# Fitting a nanobody to a helix and strand site on FimT

A site that mixes hydrocarbon and charge asks two things of a binder: it must cover the nonpolar groups closely, and it must leave the polar ones with either water or a partner. This site on the Tfp pilus assembly protein FimT from Thermosyntropha presented a proline, a leucine and an alanine in a helical segment, flanked by a loop and by strands bearing two lysines. The binder was a nanobody (VHH).

Target sequence: MLAFIAVFAFLSVPRWEKVKERHELEAEARKVAWILREARQDAIMSGEVRKVVFYPLASKYRDHNGGWHELRTGIKMAVNFNTITGTPACVFSPNGAPNGGTVTLIGKSQLKRYVVVSPVTGRVRVADTPPDNW

Starting nanobody: QVQLVESGGRLVQTGGSLRLSCAASGDISSINYMGWFRQAPGKEREFVAAINIKTGYSYYADSVAGRFTISRDNAKNTVALQMNSLKPEDTAIYYCAAEGADDNGDYYTYWGQGTQVTVSS

This is the structural model for those sequences.
């Protein structure tokens, strides 16, 4: 009885760590999505270009007001937004249209969440799977 | 399987200059970013500089901006950190880092073994 309980509890620890990782990753993805949506809305309302700039190796990004946001320890990001300067930034024009792209958030176990920005609609969505043409 | 080898760390005087180099080998086709971190005794490892090896876009920690310059040589798969106007506060072990996806799509940061930089008063 006790030996089976101890073995079962031991086998459950990696699963609990993965559930915690999934929750943290989802929270980070929702935060990035919220910041992107705020940047888009401000571009529309102000009539000015607004951007969110990403710093992958440094594990941080900068919102459209210049505020810094650091990812939780252990979460990494990759981005594929194209700009003329090579700056990894999502750029919203005054009509709300972005250059489009994806922020991929990666946990320690390689669990991923995707924040997808549509170049056509400007919609920002959080997804479990990579976008089309991944 | 990316291996990083740093070189160039040594003792220099305050106000001096030093150039660190990092050579990457192995499965490097997927590496997007390379850069430098440093760790002083009793402190956490901190970010210094990064460069996107595919675009050349670079960025720096505020503490080193204007004094340090990161550059790449894609033909040799190396990055360099030119450190000018060195201060005693720059004394640390400097680590090369590389980040990208492997053939399976798994995303990793790879680390070198470190090279000691000491700036004397």
């Amino acid at each position: 009885m006790l030996a089976f309980i101890a073995v079962f509890a031991f086998l459950s620890v990696p699963r609990w760590e993965k559930v915690k990782e999934r929750h943290e990753l989802e929270a980070e993805a929702r935060k990035v999505a919220w910041i992107l949506r705020e940047a888009r809305q401000d571009a529309i309302m102000s009539g000015e270009v607004r951007k969110v700039v990403f710093y992958p190796l440094a594990s941080k990004y900068r919102d459209h007001n210049g505020g810094w946001h650091e990812l939780r320890t252990g979460i990494k990001m990759a981005v594929n937004f194209n700009t003329i300067t090579g700056t990894p930034a999502c750029v919203f024009s005054p009509n709300g249209a972005p250059n489009g792209g994806t922020v991929t958030l990666i946990g320690k176990s390689q669990l991923k969440r995707y924040v997808v920005v549509s170049p056509v609609t400007g919609r920002v969505r959080v997804a479990d799977t990579p976008p089309d043409n991944w | 399987q990316v291996q990083l080898v740093e070189s160039g760390g040594r003792l220099v005087q305050t106000g001096g200059s030093l150039r660190l180099s990092c050579a990457a080998s192995g499965d490097i086709s997927s590496i997007n970013y390379m850069g430098w971190f440093r760790q002083a005794p009793g402190k956490e490892r901190e970010f210094v500089a990064a460069i996107n090896i595919k675009t050349g876009y670079s960025y720096y920690a505020d503490s080193v901006a204007g004094r340090f310059t990161i550059s790449r040589d894609n033909a040799k798969n190396t990055v360099a950190l030119q450190m000018n106007s060195l201060k005693p506060e720059d004394t640390a072990i400097y680590y090369c880092a590389a980040e990208g996806a492997d053939d399976n799509g798994d995303y990793y940061t790879y680390w070198g073994q470190g090279t000691q930089v000491t700036v004397s008063s």

Residues are numbered sequentially along each chain, not by an antibody convention. All structures were predicted, and each outcome was deduced from a computed assessment of the interface rather than measured.

In the starting model, nanobody residues F37, A50 and E99 surrounded the target's L57, while Y33 and F47 met its P56 and A58. CDR2 reached the target's loop from G86 to P88, and CDR3 lay along the strands. Each round altered the best design so far, called the parent.

## CDR3 and its neighboring loops

Round 1 combined K54R in CDR2 with E99L in CDR3. K54 had no consistent contact with FimT, whereas E99 rested against the target's L57. Together the substitutions were expected to reduce affinity sharply. The variant could not be placed reliably on the target, so neither could be blamed individually.

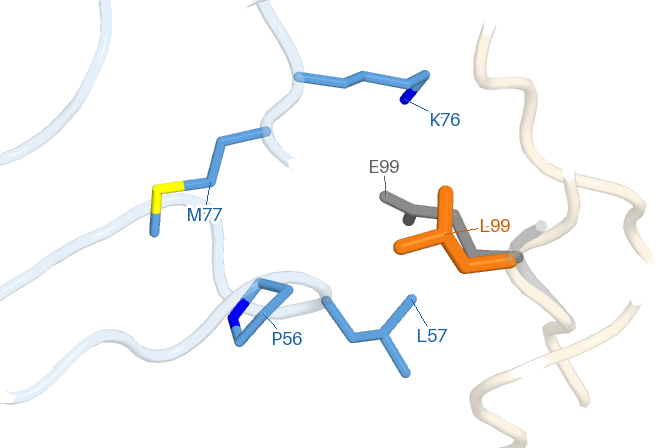
E99L overlaid on the parent's pose near target P56, L57, K76 and M77, with the old side chain gray, the new one orange and target residues blue. In every panel, a dashed line is a polar contact in that particular model; the description keeps to bonds found in a majority of the models.

Round 2 made T109Y, replacing a CDR3 threonine that hydrogen-bonded to the target's K76. This alone was expected to hurt binding badly. No dependable binding mode emerged, perhaps because the ring was too large for a place that had suited a short polar side chain.

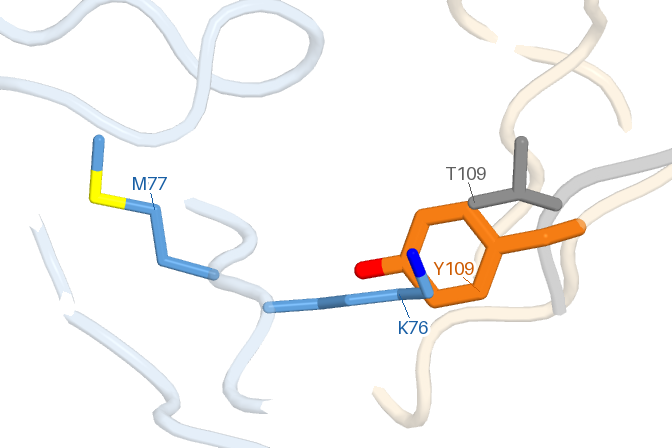
T109Y overlaid on the parent's pose beside target K76 and M77.

In round 3, Y33L changed the CDR1 residue lying on the target's P56, and D106T changed the CDR3 residue lying on its Q110. A large loss of affinity was predicted. With the complex left uncertain, the removal of the ring could not be separated from the removal of the charge.

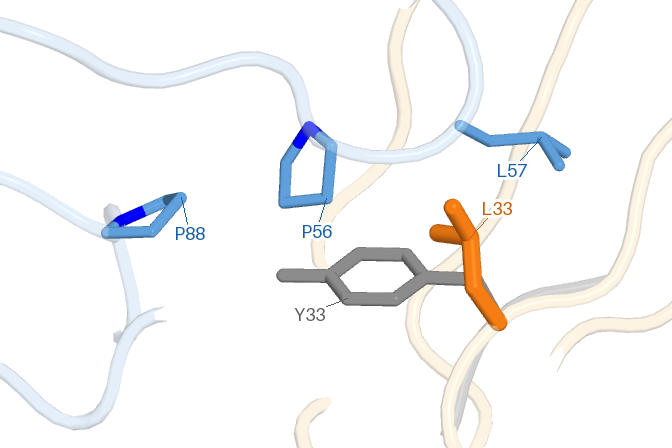
Y33L overlaid on the parent's pose near target P56, L57 and P88.

Round 4 paired E99W with D106S, at positions touching the target's L57 and Q110, respectively. The pair was expected to hurt greatly. The model settled on no clear pose. Tryptophan may have crowded the helix, although the serine could also have been responsible.

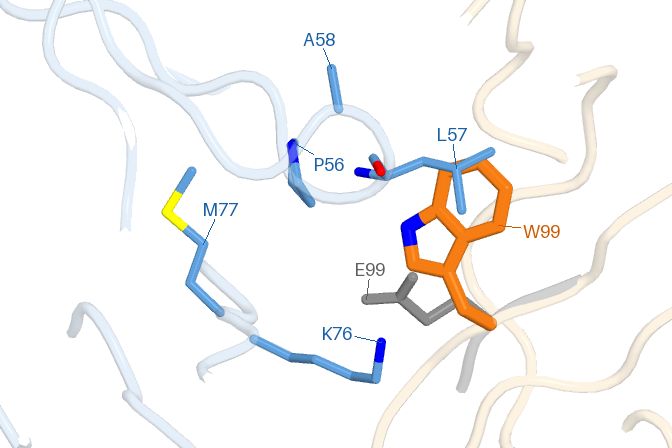
E99W overlaid on the parent's pose among target P56, L57, A58, K76 and M77.

## The pocket around the target's leucine and its margins

Round 5 introduced G35W at a CDR1 glycine that only grazed the target's L57. Predicted affinity fell steeply, and the nanobody lost its defined placement. Light contact need not mean spare room: by lacking a side chain, glycine probably left the hollow that the leucine occupied.

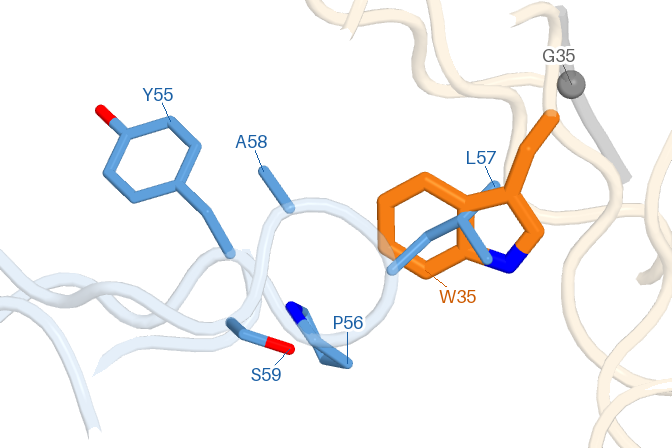
G35W overlaid on the parent's pose against target residues Y55 through S59.

Round 6 brought together Y33F, at the contact with the target's P56, and T109G, at the hydrogen bond to its K76. The combination was expected to reduce affinity severely. Each substitution removed a hydroxyl group, but without a trustworthy structure it was unclear which mattered.

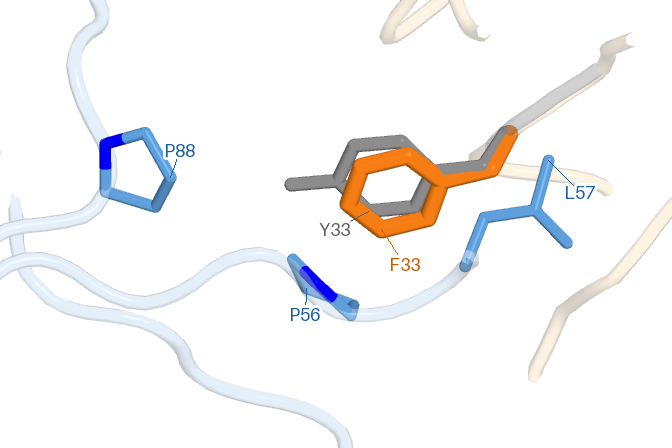
Y33F overlaid on the parent's pose near target P56, L57 and P88.

Round 7 altered adjacent CDR3 residues with G105I and D106N. The backbone of G105 hydrogen-bonded to the target's K112, and D106 leaned on its Q110. These changes were expected to hurt considerably, and no convincing complex formed. Isoleucine may have restricted the loop's backbone, or asparagine may have removed a useful charge near the lysine.

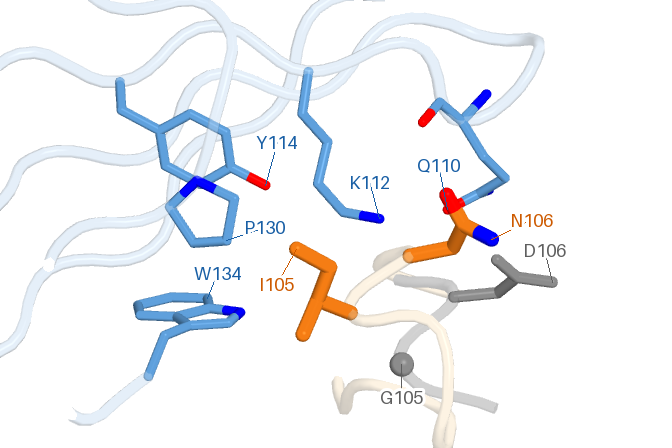
G105I and D106N overlaid on the parent's pose near target Q110, K112, Y114, P130 and W134.

Round 8 tested Y33R alone, exchanging the ring on the target's P56 for a long, positively charged side chain. Binding was predicted to be much weaker. The pose was unresolved, but an arginine was plausibly unwelcome on a nonpolar patch not far from the target's K76.

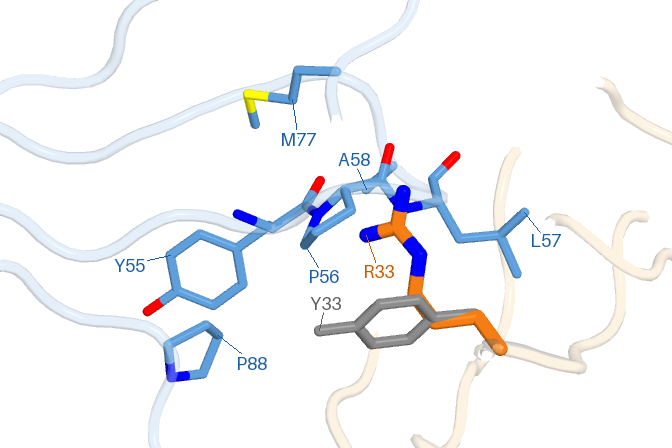
Y33R overlaid on the parent's pose near target Y55 through A58, M77 and P88.

Round 9 made A50V at a CDR2 alanine that touched the target's L57. Even this modest enlargement was expected to reduce affinity drastically. No reliable arrangement was found, suggesting that the pocket wall had no room for two more methyl groups. The starting sequence remained the parent.

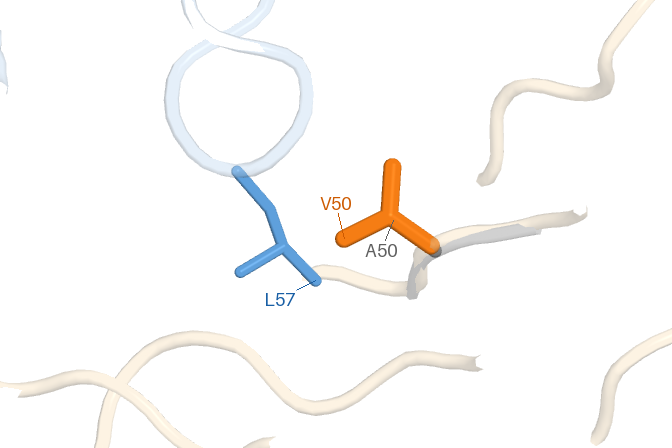
A50V overlaid on the parent's pose beside target L57.

## The rim beside the target's helix

Round 10 combined Y33D with E99G, replacing the residues that packed against the target's P56 and L57, respectively. The pair was expected to enhance affinity, and this design became the parent. D33 now lay against L57, which G99 only brushed. Farther away, the nanobody's T55 packed on the target's G86 and hydrogen-bonded to its backbone, and the nanobody's D106 formed a salt bridge with the target's K112. The hydrogen bond from T109 to the target's K76 disappeared. Shrinking two side chains may have let the nanobody settle differently, though neither substitution could be credited alone.

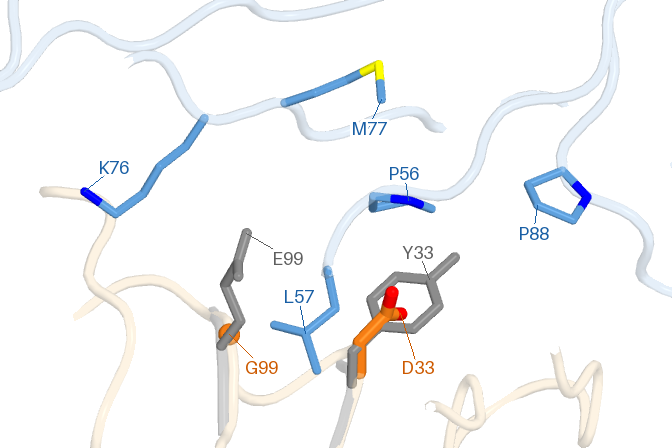
Y33D and E99G near target P56, L57, K76, M77 and P88.

Round 11 changed the same positions with D33S and G99L. In the parent, D33 packed against the target's L57 and G99 scarcely reached it. This pairing was expected to hurt. L99 found the target's P56, but S33 had no consistent contact, so the loss at one position may have outweighed the new packing at the other.

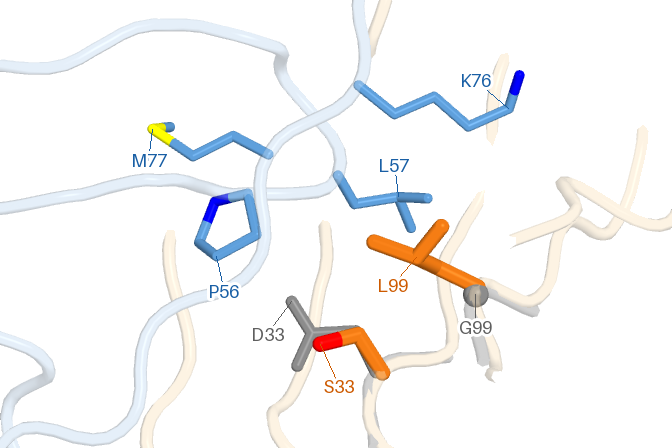
G99L and D33S near target P56, L57, K76 and M77.

Round 12 made T109Y in the current parent, where the threonine only skimmed the target's L57 and K76. A reduction in affinity was expected. Y109 packed on both residues and hydrogen-bonded to the backbone of the target's P56, but the nanobody's F37 lost its contact with L57. The tyrosine seemed to gain its contacts at the expense of the existing pocket.

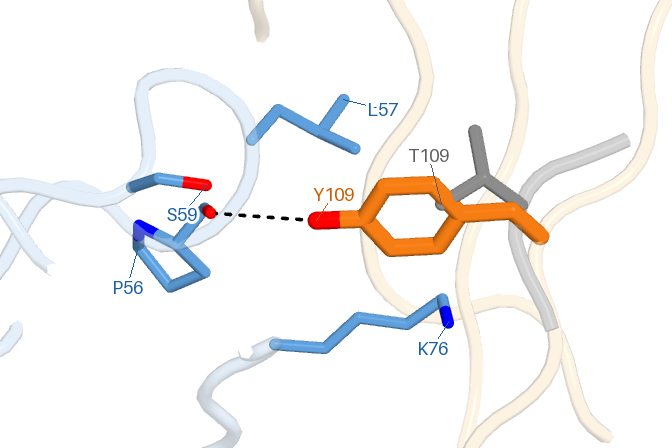
T109Y near target P56, L57, S59 and K76.

Round 13 made G99L by itself, at the glycine that lightly touched the target's L57. The substitution was expected to help, and it was carried forward with D33. L99 packed on the target's P56, and the nanobody's A97 gained contact with L57 while D33 lost it. Leucine probably supplied a well-matched nonpolar cover for the proline ring.

This design differed from the round 11 variant only in having aspartate instead of serine at position 33, which showed that the predictions preferred aspartate there. Leucine at 99 had also appeared in round 1, alongside Y33 and R54, so its value evidently depended on the rest of the sequence.

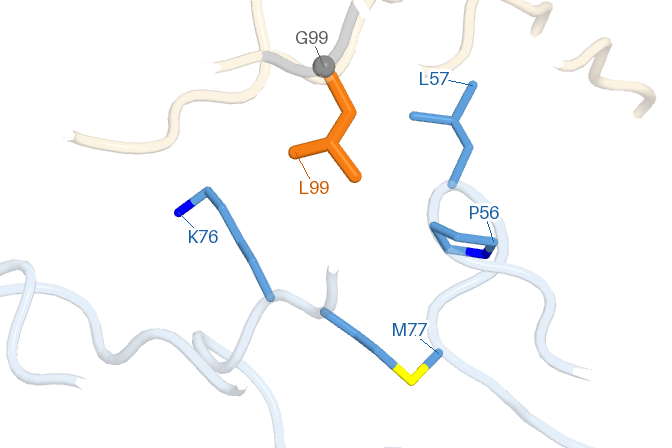
G99L near target P56, L57, K76 and M77.

## CDR3 between the helix and the strands

Round 14 joined M34N with Y107R. M34 in CDR1 had marginal contact with the target's L57, while Y107 in CDR3 covered the target's A78, I106 and K112 and made a backbone hydrogen bond to its Q110. The variant was expected to lose a great deal of affinity. R107 kept all of these contacts except that with K112, the nanobody's Y108 gained contact with Q110, and N34 remained marginal. A positive charge beside the lysine was a plausible cause. However, position 34 usually points into a nanobody's core, where asparagine could also have done harm.

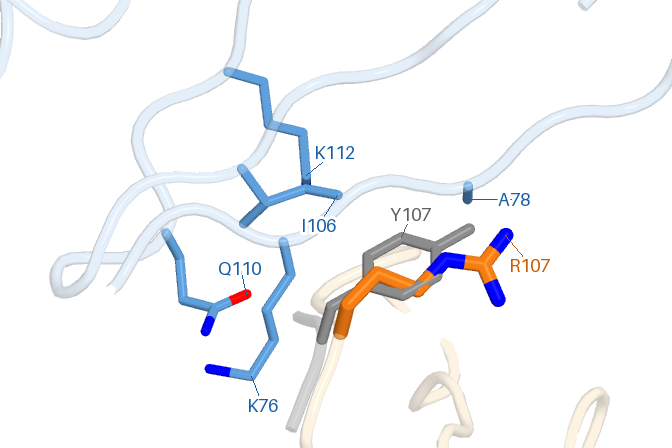
Y107R near target K76, A78, I106, Q110 and K112.

Round 15 combined D33E with T109Y. D33 now rested on the target's P56, and T109 lightly touched its L57 and K76. Together they were expected to hurt binding. E33 reached both P56 and L57, while Y109 packed on L57 and K76 and hydrogen-bonded to the target's backbone at P56 and M77. The nanobody's Y107 also reached the target's T104. Against these gains, L99 shifted from P56 to the target's A78, A97 left L57, and G105 lost its hydrogen bond to the target's K112. Bulk at 109 may have displaced CDR3, although the glutamate's share was unknown.

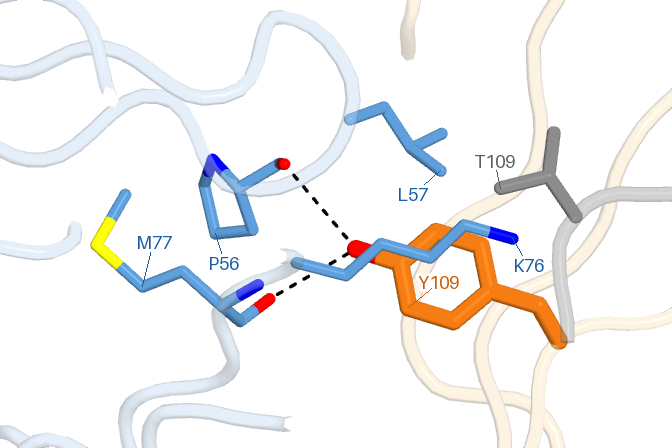
T109Y near target P56, L57, K76 and M77.

Round 16 paired I28T, at a CDR1 position with no regular target contact, with T109W, at the threonine skimming the target's L57 and K76. Affinity was expected to drop markedly. T28 stayed out of contact, W109 packed on both target residues, and D33 reached L57. As in round 15, L99 moved from the target's P56 to its A78, and the contacts made by A97 and G105 were lost. The same rearrangement with two different rings suggested crowding at 109, though I28T was never tested separately.

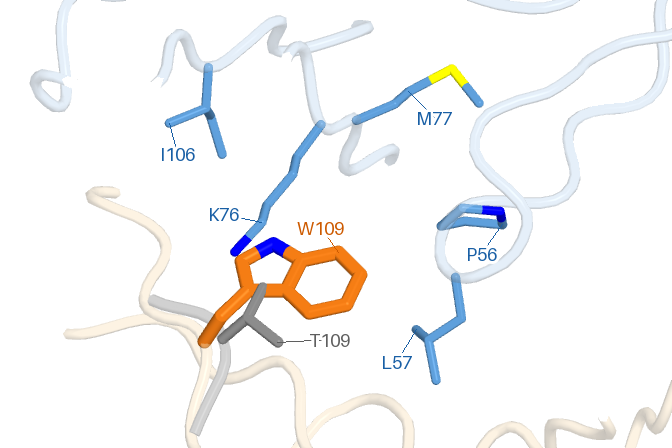
T109W near target P56, L57, K76, M77 and I106, with the parent overlaid on the variant's pose.

Round 17 made L99I, swapping the leucine on the target's P56 for its isomer. This was expected to reduce affinity. I99 contacted the target's L57 and K76 instead of the proline. The two side chains have similar size and hydrophobicity, so the likely difference was shape: isoleucine branches nearer the backbone.

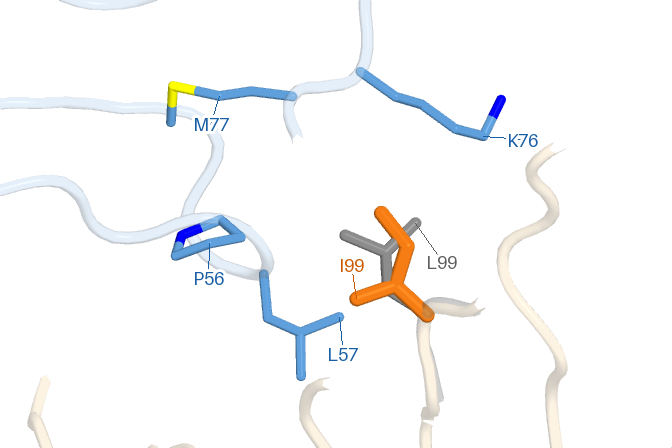
L99I near target P56, L57, K76 and M77.

Round 18 combined A97G with G105T. A97 packed against the target's L57, and G105 made the backbone hydrogen bond to its K112. The pair was expected to hurt substantially. T105 preserved that bond and D33 gained contact with L57, but G97 hardly reached the leucine. A gap in the pocket or strain in the loop could have contributed, though the contacts alone did not explain so large a loss.

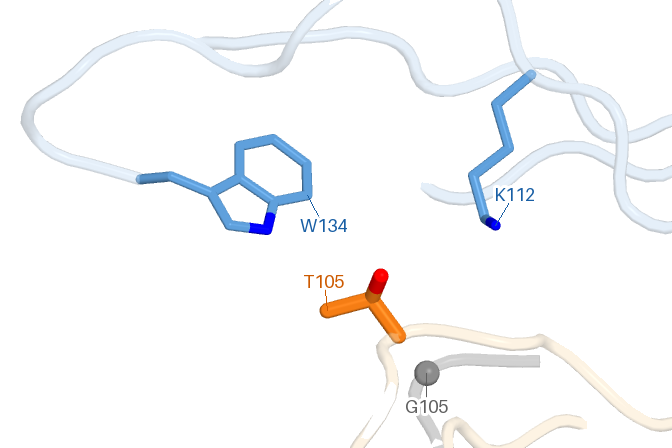
G105T beside target K112 and W134.

## The interface as a whole

The best design was that of round 13, which differed from the start by Y33D and E99L. Its interface was modelled with confidence, and its predicted binding was far better than that of the starting nanobody.

Final nanobody: QVQLVESGGRLVQTGGSLRLSCAASGDISSINDMGWFRQAPGKEREFVAAINIKTGYSYYADSVAGRFTISRDNAKNTVALQMNSLKPEDTAIYYCAALGADDNGDYYTYWGQGTQVTVSS

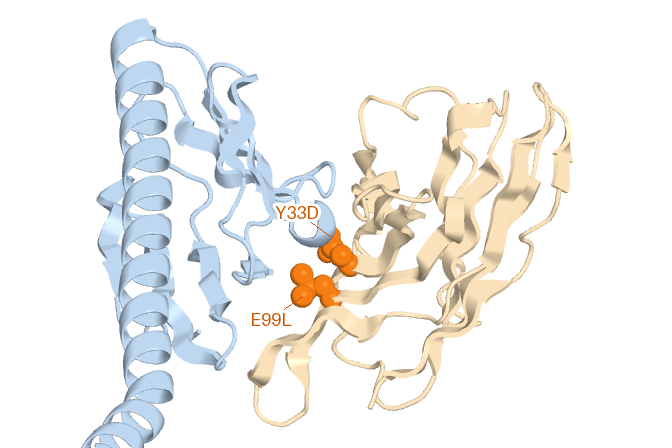
The whole final complex, with FimT pale blue, the nanobody pale orange and the side chains that differ from the start as orange spheres.

The predictions favored a close nonpolar pocket for the target's L57, lined by the nanobody's F37, F47, A50 and A97, with positions 35 and 50 kept small. Over the target's P56, they preferred leucine at 99 to glycine or isoleucine, accompanied by aspartate rather than serine at 33.

Two flanks supported this center. In CDR2, T55 and Y57 held the target's loop from G86 to P88, while Y59 packed on the target's Y55 and A58 and hydrogen-bonded to the backbone of its L57. In CDR3, G105 offered a backbone hydrogen bond and D106 a negative charge to the target's K112, and the ring of Y107 covered that lysine along with the target's A78 and I106. The case for retaining these three rested on their modelled contacts and on paired substitutions only.

The predictions argued against enlarging the pocket walls, placing arginine at 33, or putting an aromatic ring at 109. Such rings could make new contacts, but the favored design was the one that kept the target's leucine enclosed, its proline covered and CDR3 anchored to the strand.